# A nanobody against a KTSC domain: review of the interface

The surface covered by this nanobody lay on a KTSC domain-containing protein from Alphaproteobacteria, where a helical face meets a strand and a short loop.

Target: MTYVQSSALEQVSYDSDAQTLVATFRDSGRTYVYDDVPMEVYDGLLFADSLGAYFNTHIRDRFLYREI

Starting nanobody: EVQLQASGGGLVQAGGSLRLSCAASGRSFSSYVSAWFRQAPGKEREFVTAIGLSGGYSSYTDSVKGRFTISRDNAKNTVYLEMNSLKPEDTAVYYCATFRASTGMRVRVESTYNYWGQGTQVTVSS

Computed backbone of the complex, before any changes:
């Protein structure tokens, strides 16, 4: 589990075998599991200058998810 | 544990090309960011390039953009560096390095990388 420097994201982790991304949001404290996130999308997050901006553009509304 | 073996260095004339390989053993490489660093005589080791897990994202230091290409083959657990249009200032020992992917880590920073190969010498004659 990885803590990130972002106003929107508190924590992000990724399971490449399951292709699931888990994100915890700083302001709500809520945690979501995003399904079927390709490794390439996670790579973009790893290389992004702004983790929050990348997440909002490429992940947030692009994959099915559930709150946990 | 990951063990890295760099190879493919040698002596080449300016304008020439070389291909370096970095083979990983011990574990699958697919969850690791991989990079090349280099150290010229009398200088600190510097970042050259890094590649993400899928090979879709890469980063390059400015002095090698357009001339060097990093790639990976996860089935072979190997990372490659194609070096074209080589210049004498590219002369250095080239090191491959990896770390298990984690957000918030700086891919250009030497201390991010946990596993290092022994290095391979590249010498570019004028």

On the target, the helical part comprised M39, E40, Y42 through F47, L51 and Y54. The strand ran from Q11 to Y14, and S16 sat in the loop. Numbering is sequential along each chain and follows no antibody scheme.

All structures and effects on binding were computed with a model, and none was measured. The starting nanobody had no reliably modelled position on the target. Each step was built on the best design so far and compared with it.

## CDR2 and the helical face

Step 1 substituted S to R at position 54 in CDR2, and S to E at 102, G to K at 104 and M to T at 105 in CDR3. With these, the complex was predicted to be less stable than the starting one. Neither design could be placed with confidence, so contacts did not explain the loss.

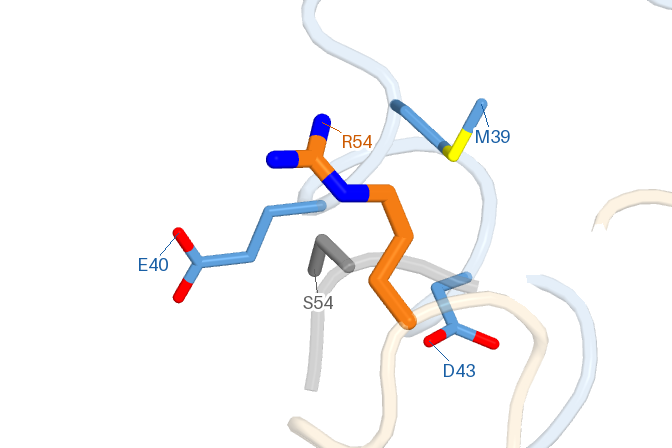
S to R at binder position 54 near target M39, E40 and D43, with the old side chain gray, the new one orange and target residues blue. Throughout, dashed lines are the polar contacts of just the one model drawn; some don't hold up in repeat predictions, and the text doesn't count them.

In step 2, with L to R at CDR2 position 53, the predicted interaction was about unchanged. The arginine lay against target M39 and formed a salt bridge with D43. That plausible charge pair brought no overall gain, and the leucine stayed.

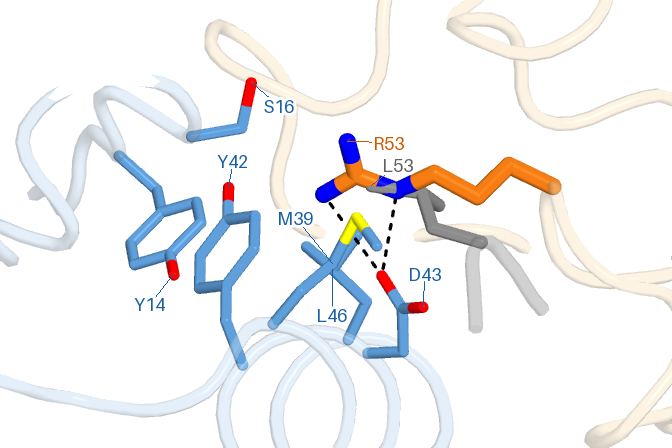
L to R at position 53, with target residues including M39, Y42, D43 and L46.

For step 3, S to N at position 54, the prediction was no real difference. Exchanging one small polar side chain for another left the binding arrangement unresolved, and the substitution was dropped.

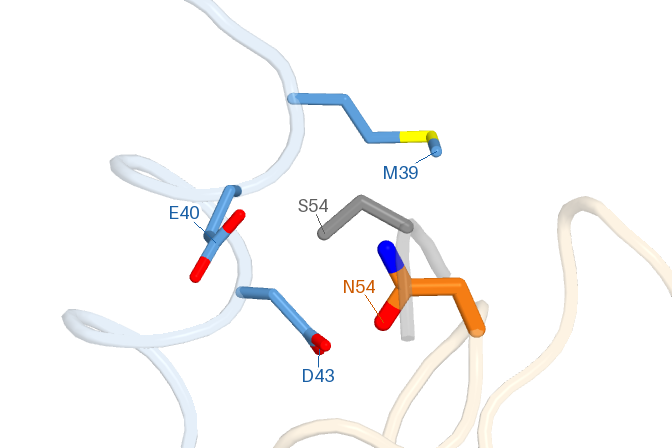
S to N at position 54, with target M39, E40 and D43.

Carrying S to V at position 54 in step 4, the complex appeared more stable in the model. The nanobody now had a defined position, with the valine resting on target M39 and E40 and its backbone hydrogen-bonded to D43. A compact nonpolar group probably helped seat CDR2 against the methionine and the carbon chain of the glutamate. This became the best design so far.

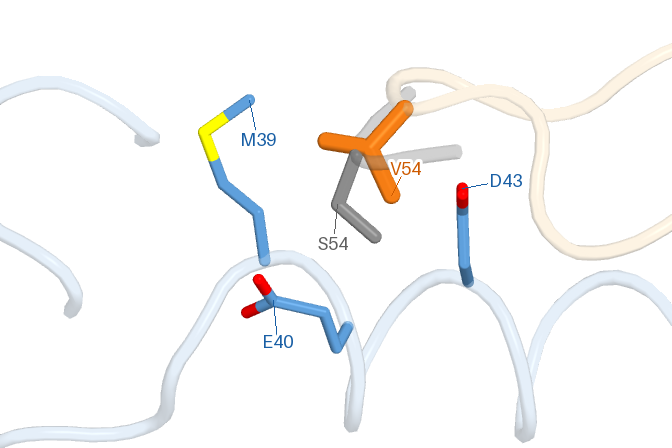
S to V at position 54, with target M39, E40 and D43.

## CDR3 between strand and helix

Step 5 combined A to M at position 50 in CDR2 with A to V at 101, G to W at 104 and V to I at 107 in CDR3. The predicted interaction was strongly disfavored. Previously, binder A50 and V107 had touched target F47, A101 had lain against Y42 and hydrogen-bonded to it through the backbone, and G104 had grazed Y42 and L46. The variant had no dependable placement. Every side chain had grown, so crowding was plausible, but no single substitution could be blamed.

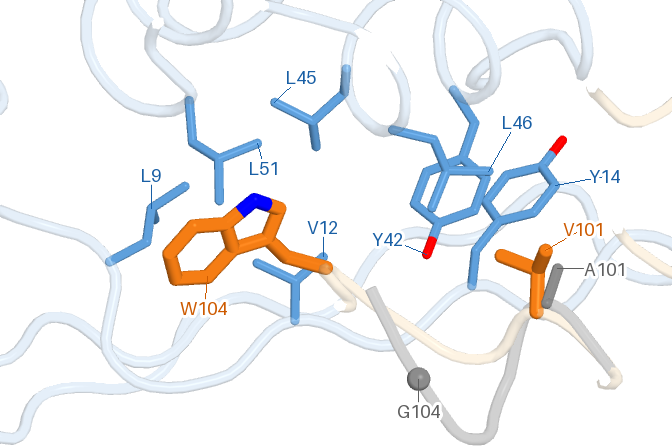
G to W at 104 and A to V at 101, overlaid on the earlier pose, with target residues including V12, Y42 and L46.

For step 6, S to W at position 102, the prediction was weaker binding. The serine had only brushed target S13 and Y14, yet with tryptophan the model could no longer settle the nanobody. The large ring may have kept CDR3 from approaching the strand. The serine stayed.

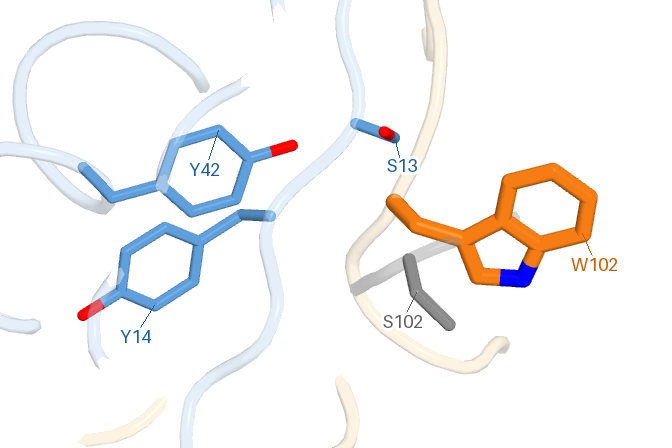
S to W at position 102, overlaid on the earlier pose, with target S13, Y14 and Y42.

With G to Y at position 104 in step 7, the modelled complex was far more stable. Where glycine had made only slight contact, tyrosine packed against target V12, L45, L46 and L51. Its backbone hydrogen-bonded to the backbone of V12 and to Y42. The ring apparently filled a hydrophobic pocket between strand and helices.

The surroundings shifted too. Binder S102 paired with the backbone of target Y14, binder L53 gained contact with Y42 and L46, and binder M105 gave up its hold on V12, Y42 and L45. The tyrosine was carried forward.

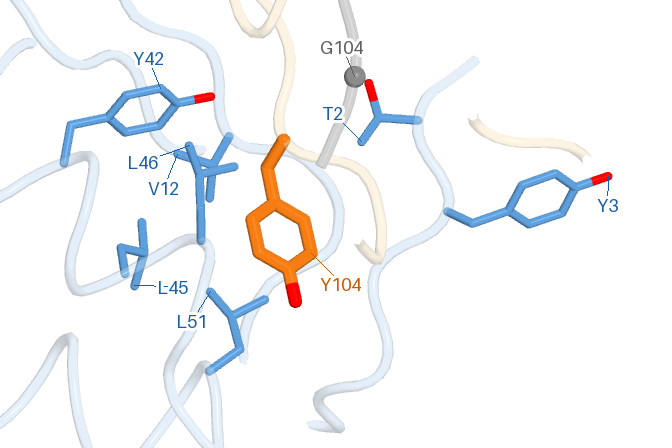
G to Y at position 104, with target residues including V12, Y42, L45, L46 and L51.

## The loops around D43, L46 and F47

Step 8 introduced S to G at position 31 in CDR1, with G to A at 52, L to I at 53 and G to S at 56 in CDR2. The interaction was predicted to be disfavored. The isoleucine kept the leucine's contacts, and the alanine added packing on target D43 and F47. However, positions 31 and 56 lost their light touches on target S16 and D43, and binder V54 slipped off E40. These small changes did not clearly explain the decline, and the set was dropped.

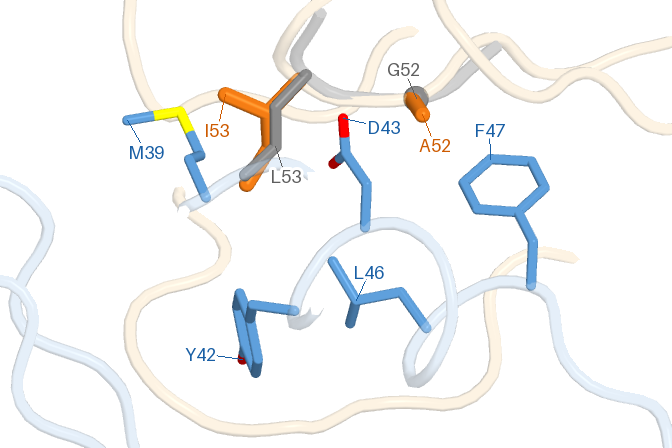
L to I at 53 and G to A at 52, with target M39, Y42, D43, L46 and F47.

For step 9, L to S at position 53, Y to D at 57, S to N at 102 and Y to Q at 104, the prediction was much weaker binding. Binder S53 added a hydrogen bond to target D43 but lost packing on Y42, D43 and L46. Binder D57 kept F47 while losing D43 and G44, and N102 reached the Y14 backbone through its side chain instead of its main chain. Binder Q104 left the pocket and the V12 pairing, and V107 came off L46. Trading so much hydrophobic surface for polar groups was the likely cost.

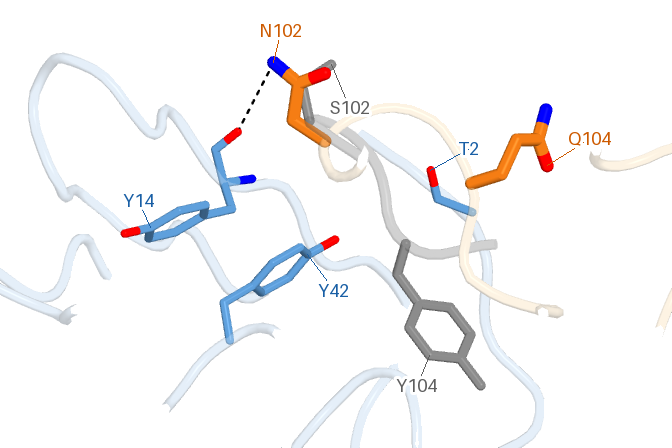
Y to Q at 104 and S to N at 102, with the old binder overlaid on the new pose beside target T2, Y14 and Y42.

Carrying V to F at CDR3 position 107 in step 10, the complex appeared less stable in the model. Valine had touched both target L46 and F47, whereas phenylalanine kept only F47. The larger ring apparently fitted this spot less well despite its aromatic neighbor, and the valine stayed.

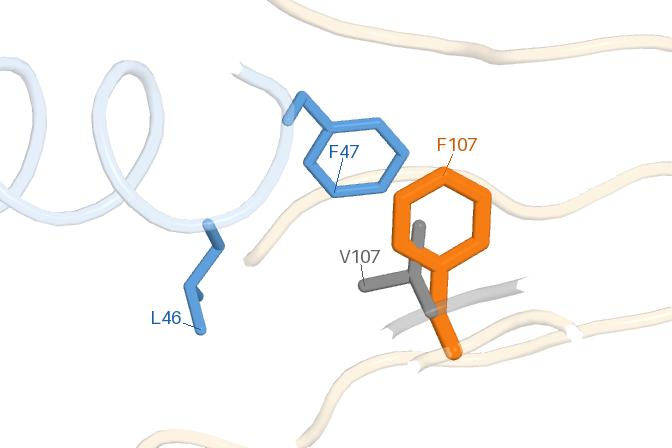
V to F at position 107, with target L46 and F47.

Under step 11, I to F at position 51 in CDR2, with A to W at 101, Y to L at 104 and R to S at 106, the predicted interaction was strongly disfavored. No trustworthy pose remained. Binder I51 had been marginal to target F47, but A101 had sat against L46, Y104 had filled the pocket and R106 had rested on Q5. Added bulk at 101 and loss of the ring at 104 were both plausible causes.

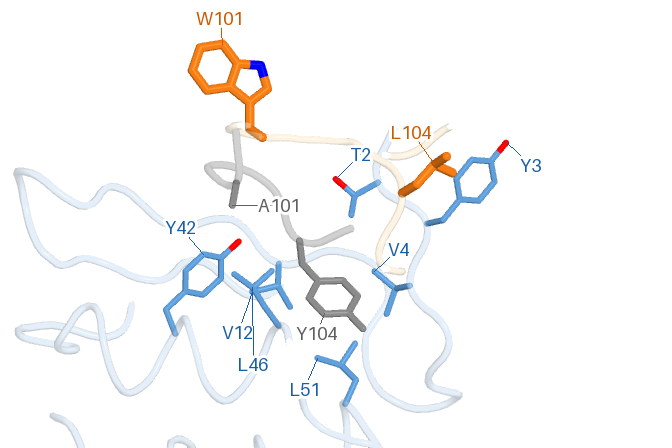
Y to L at 104 and A to W at 101, overlaid on the earlier pose, with target residues including V12, Y42, L46 and L51.

For step 12, S to A at position 34 in CDR1, V to S at 54, S to D at 102 and M to R at 105, the prediction was little difference. Position 34 stayed clear of the target. Binder S54 lost the valine's packing but kept the backbone bond to target D43 and added a side-chain bond to it. Binder D102 preserved the pairing with Y14, R105 exchanged contact with T2 for a light touch on L46, and L53 lost L46.

The valine at 54 thus seemed less necessary in this background, although the other substitutions could have masked a loss. None was kept.

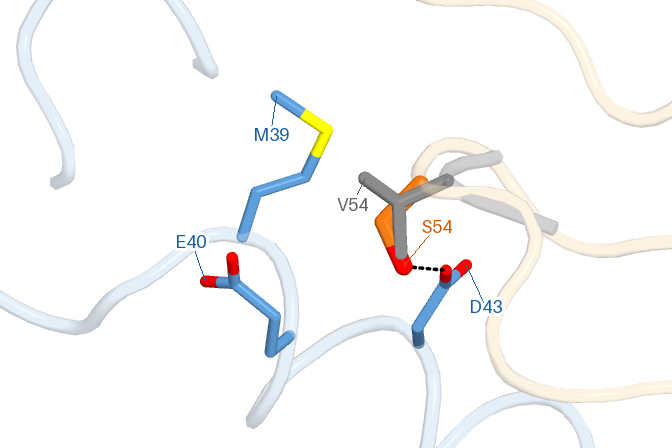
V to S at position 54, with target M39, E40 and D43.

With G to R at position 55, Y to W at 57, Y to M at 104 and R to E at 106 in step 13, the modelled complex was far less stable. Binder W57 still covered target D43, G44 and F47, and M104 retained the pocket contacts and backbone bonds. Position 55 lost its slight contact with D43, and 106 lost Q5. These losses hardly explained so large a drop. A flexible methionine may have filled the pocket less well than a ring, or the new charges may have been unsuitable.

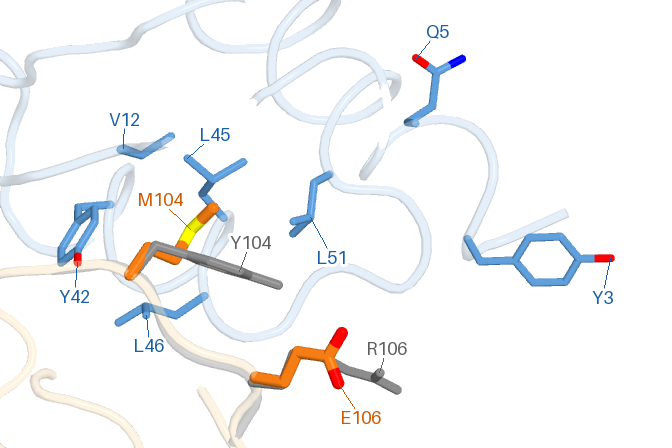
Y to M at 104 and R to E at 106, with target residues including Q5, V12, Y42, L45, L46 and L51.

## The rim and the core beside it

Under step 14, S to T at position 31, S to A at 58, T to L at 103 and M to R at 105, the interaction was predicted to be favored. Binder positions 31 and 58 remained marginal to target S16 and F47, and R105 again traded T2 for a light touch on L46. In CDR3, the threonine at 103 had skimmed target V12, S13 and Y42, whereas the leucine packed against Q11. That new contact on the strand was a plausible source of the gain, but it was not tested alone. All four substitutions were carried forward.

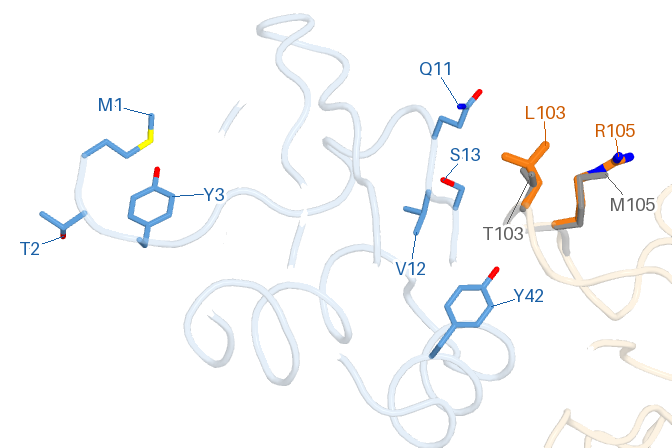
T to L at 103 and M to R at 105, with target residues including T2, Q11, V12, S13 and Y42.

For step 15, T to P at position 31, V to L at 54, A to P at 101 and Y to R at 104, the prediction was much weaker binding. The nanobody's placement became uncertain. Proline may have distorted the backbone that bonded to target Y42, and arginine offered a charge to the hydrophobic pocket. The changes beside target S16 and M39 could also have contributed.

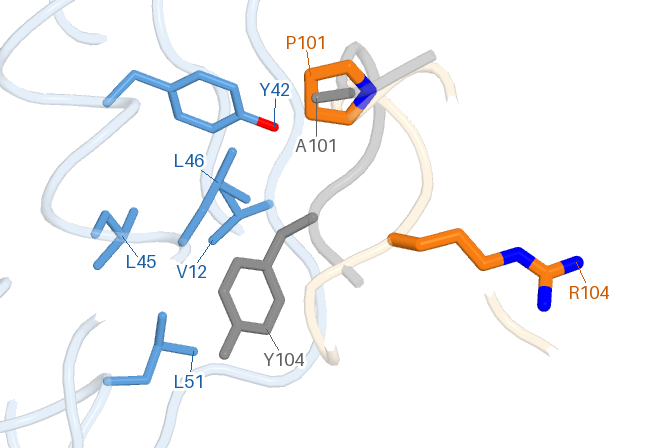
Y to R at 104 and A to P at 101, with target V12, Y42, L45, L46 and L51.

Carrying S to G at CDR1 position 30 in step 16, the modelled complex appeared about as stable as the best design so far. The serine's faint contact with target M39 disappeared, binder T31 moved onto M39, and binder A101 lost L46. Position 30 seemed to contribute little, and the substitution was not kept.

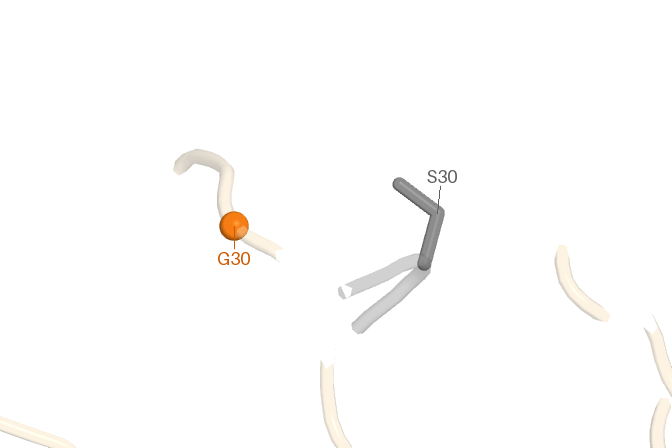
S to G at position 30, with the old binder overlaid on the new pose and no target residue close enough to draw.

Under step 17, G to T at position 52, G to L at 55, A to T at 101 and L to T at 103, the predicted interaction was strongly disfavored. The model found no secure pose. Both glycines had lain near target D43, A101 had bonded to Y42, and L103 had covered Q11. Threonine at 103 had been compatible with a defined pose earlier, so crowding or backbone strain at the three small residues seemed the likelier cause.

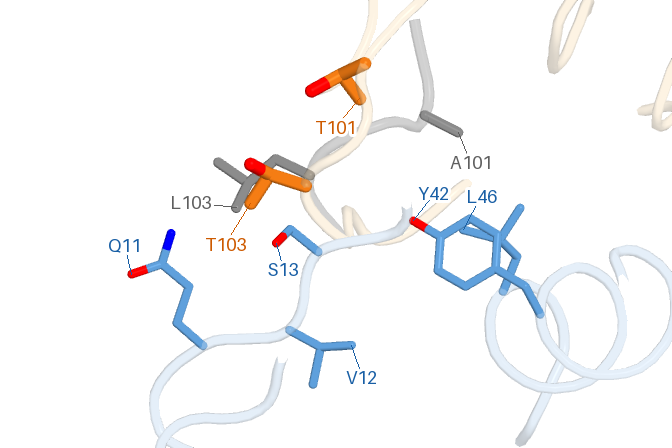
L to T at 103 and A to T at 101, with target Q11, V12, S13, Y42 and L46.

For step 18, L to S at position 53, the prediction was weaker binding. Serine kept the backbone bond to target D43 and added one from its hydroxyl, but gave up the leucine's packing on M39, Y42, D43 and L46. Binder A101 also lost L46. The extra hydrogen bond apparently could not replace that buried surface, and the leucine stayed.

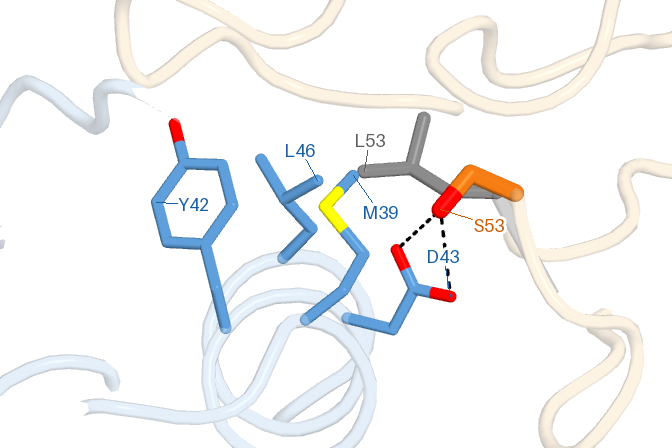
L to S at position 53, with target M39, Y42, D43 and L46.

## The resulting complex

The best design overall came from step 14. It carried T31, V54, A58, L103, Y104 and R105, had a confidently modelled interface, and was predicted to bind far better than the starting nanobody.

Final nanobody: EVQLQASGGGLVQAGGSLRLSCAASGRSFSTYVSAWFRQAPGKEREFVTAIGLVGGYASYTDSVKGRFTISRDNAKNTVYLEMNSLKPEDTAVYYCATFRASLYRRVRVESTYNYWGQGTQVTVSS

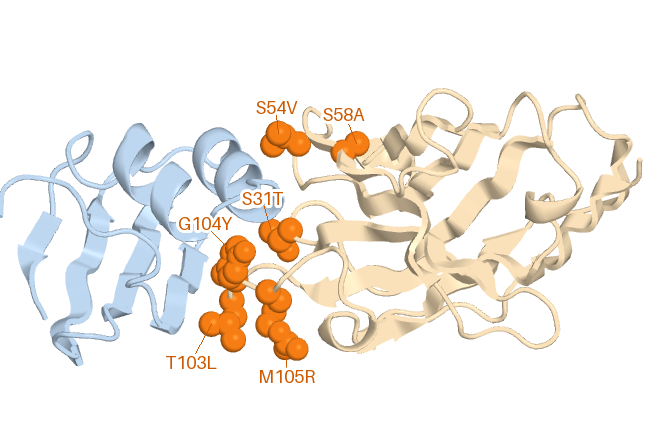
The whole final complex, with the target pale blue, the binder pale orange and side chains that differ from the start as orange spheres.

## What this target wants from a binder

The predictions favored, above all, tyrosine at binder position 104, with its ring against target V12, L46 and L51 and its backbone bonded to V12 and Y42. Next to it, they favored a small residue at 102 that allowed backbone pairing with target Y14, and alanine at 101 against Y42 and L46. Leucine at 103 on target Q11 had support only as part of a group.

On the helical face, they favored leucine at binder 53 across target M39, Y42, D43 and L46, and a compact residue at 54, where valine had the clearest support. Both positions held D43 through backbone hydrogen bonds. Target F47 was covered by binder V33, A50, Y57, S59 and V107, with Y57 also spanning D43 and G44.

The substitutions to avoid on single-change evidence were tryptophan at 102, phenylalanine at 107 and serine at 53. Replacing Y104, or enlarging A101, G52 or G55, was also predicted to weaken binding each time, though always alongside other substitutions. Overall, the predictions favored close-fitting hydrophobic side chains and backbone hydrogen bonds, and showed no clear gain from extra side-chain bonds to target D43.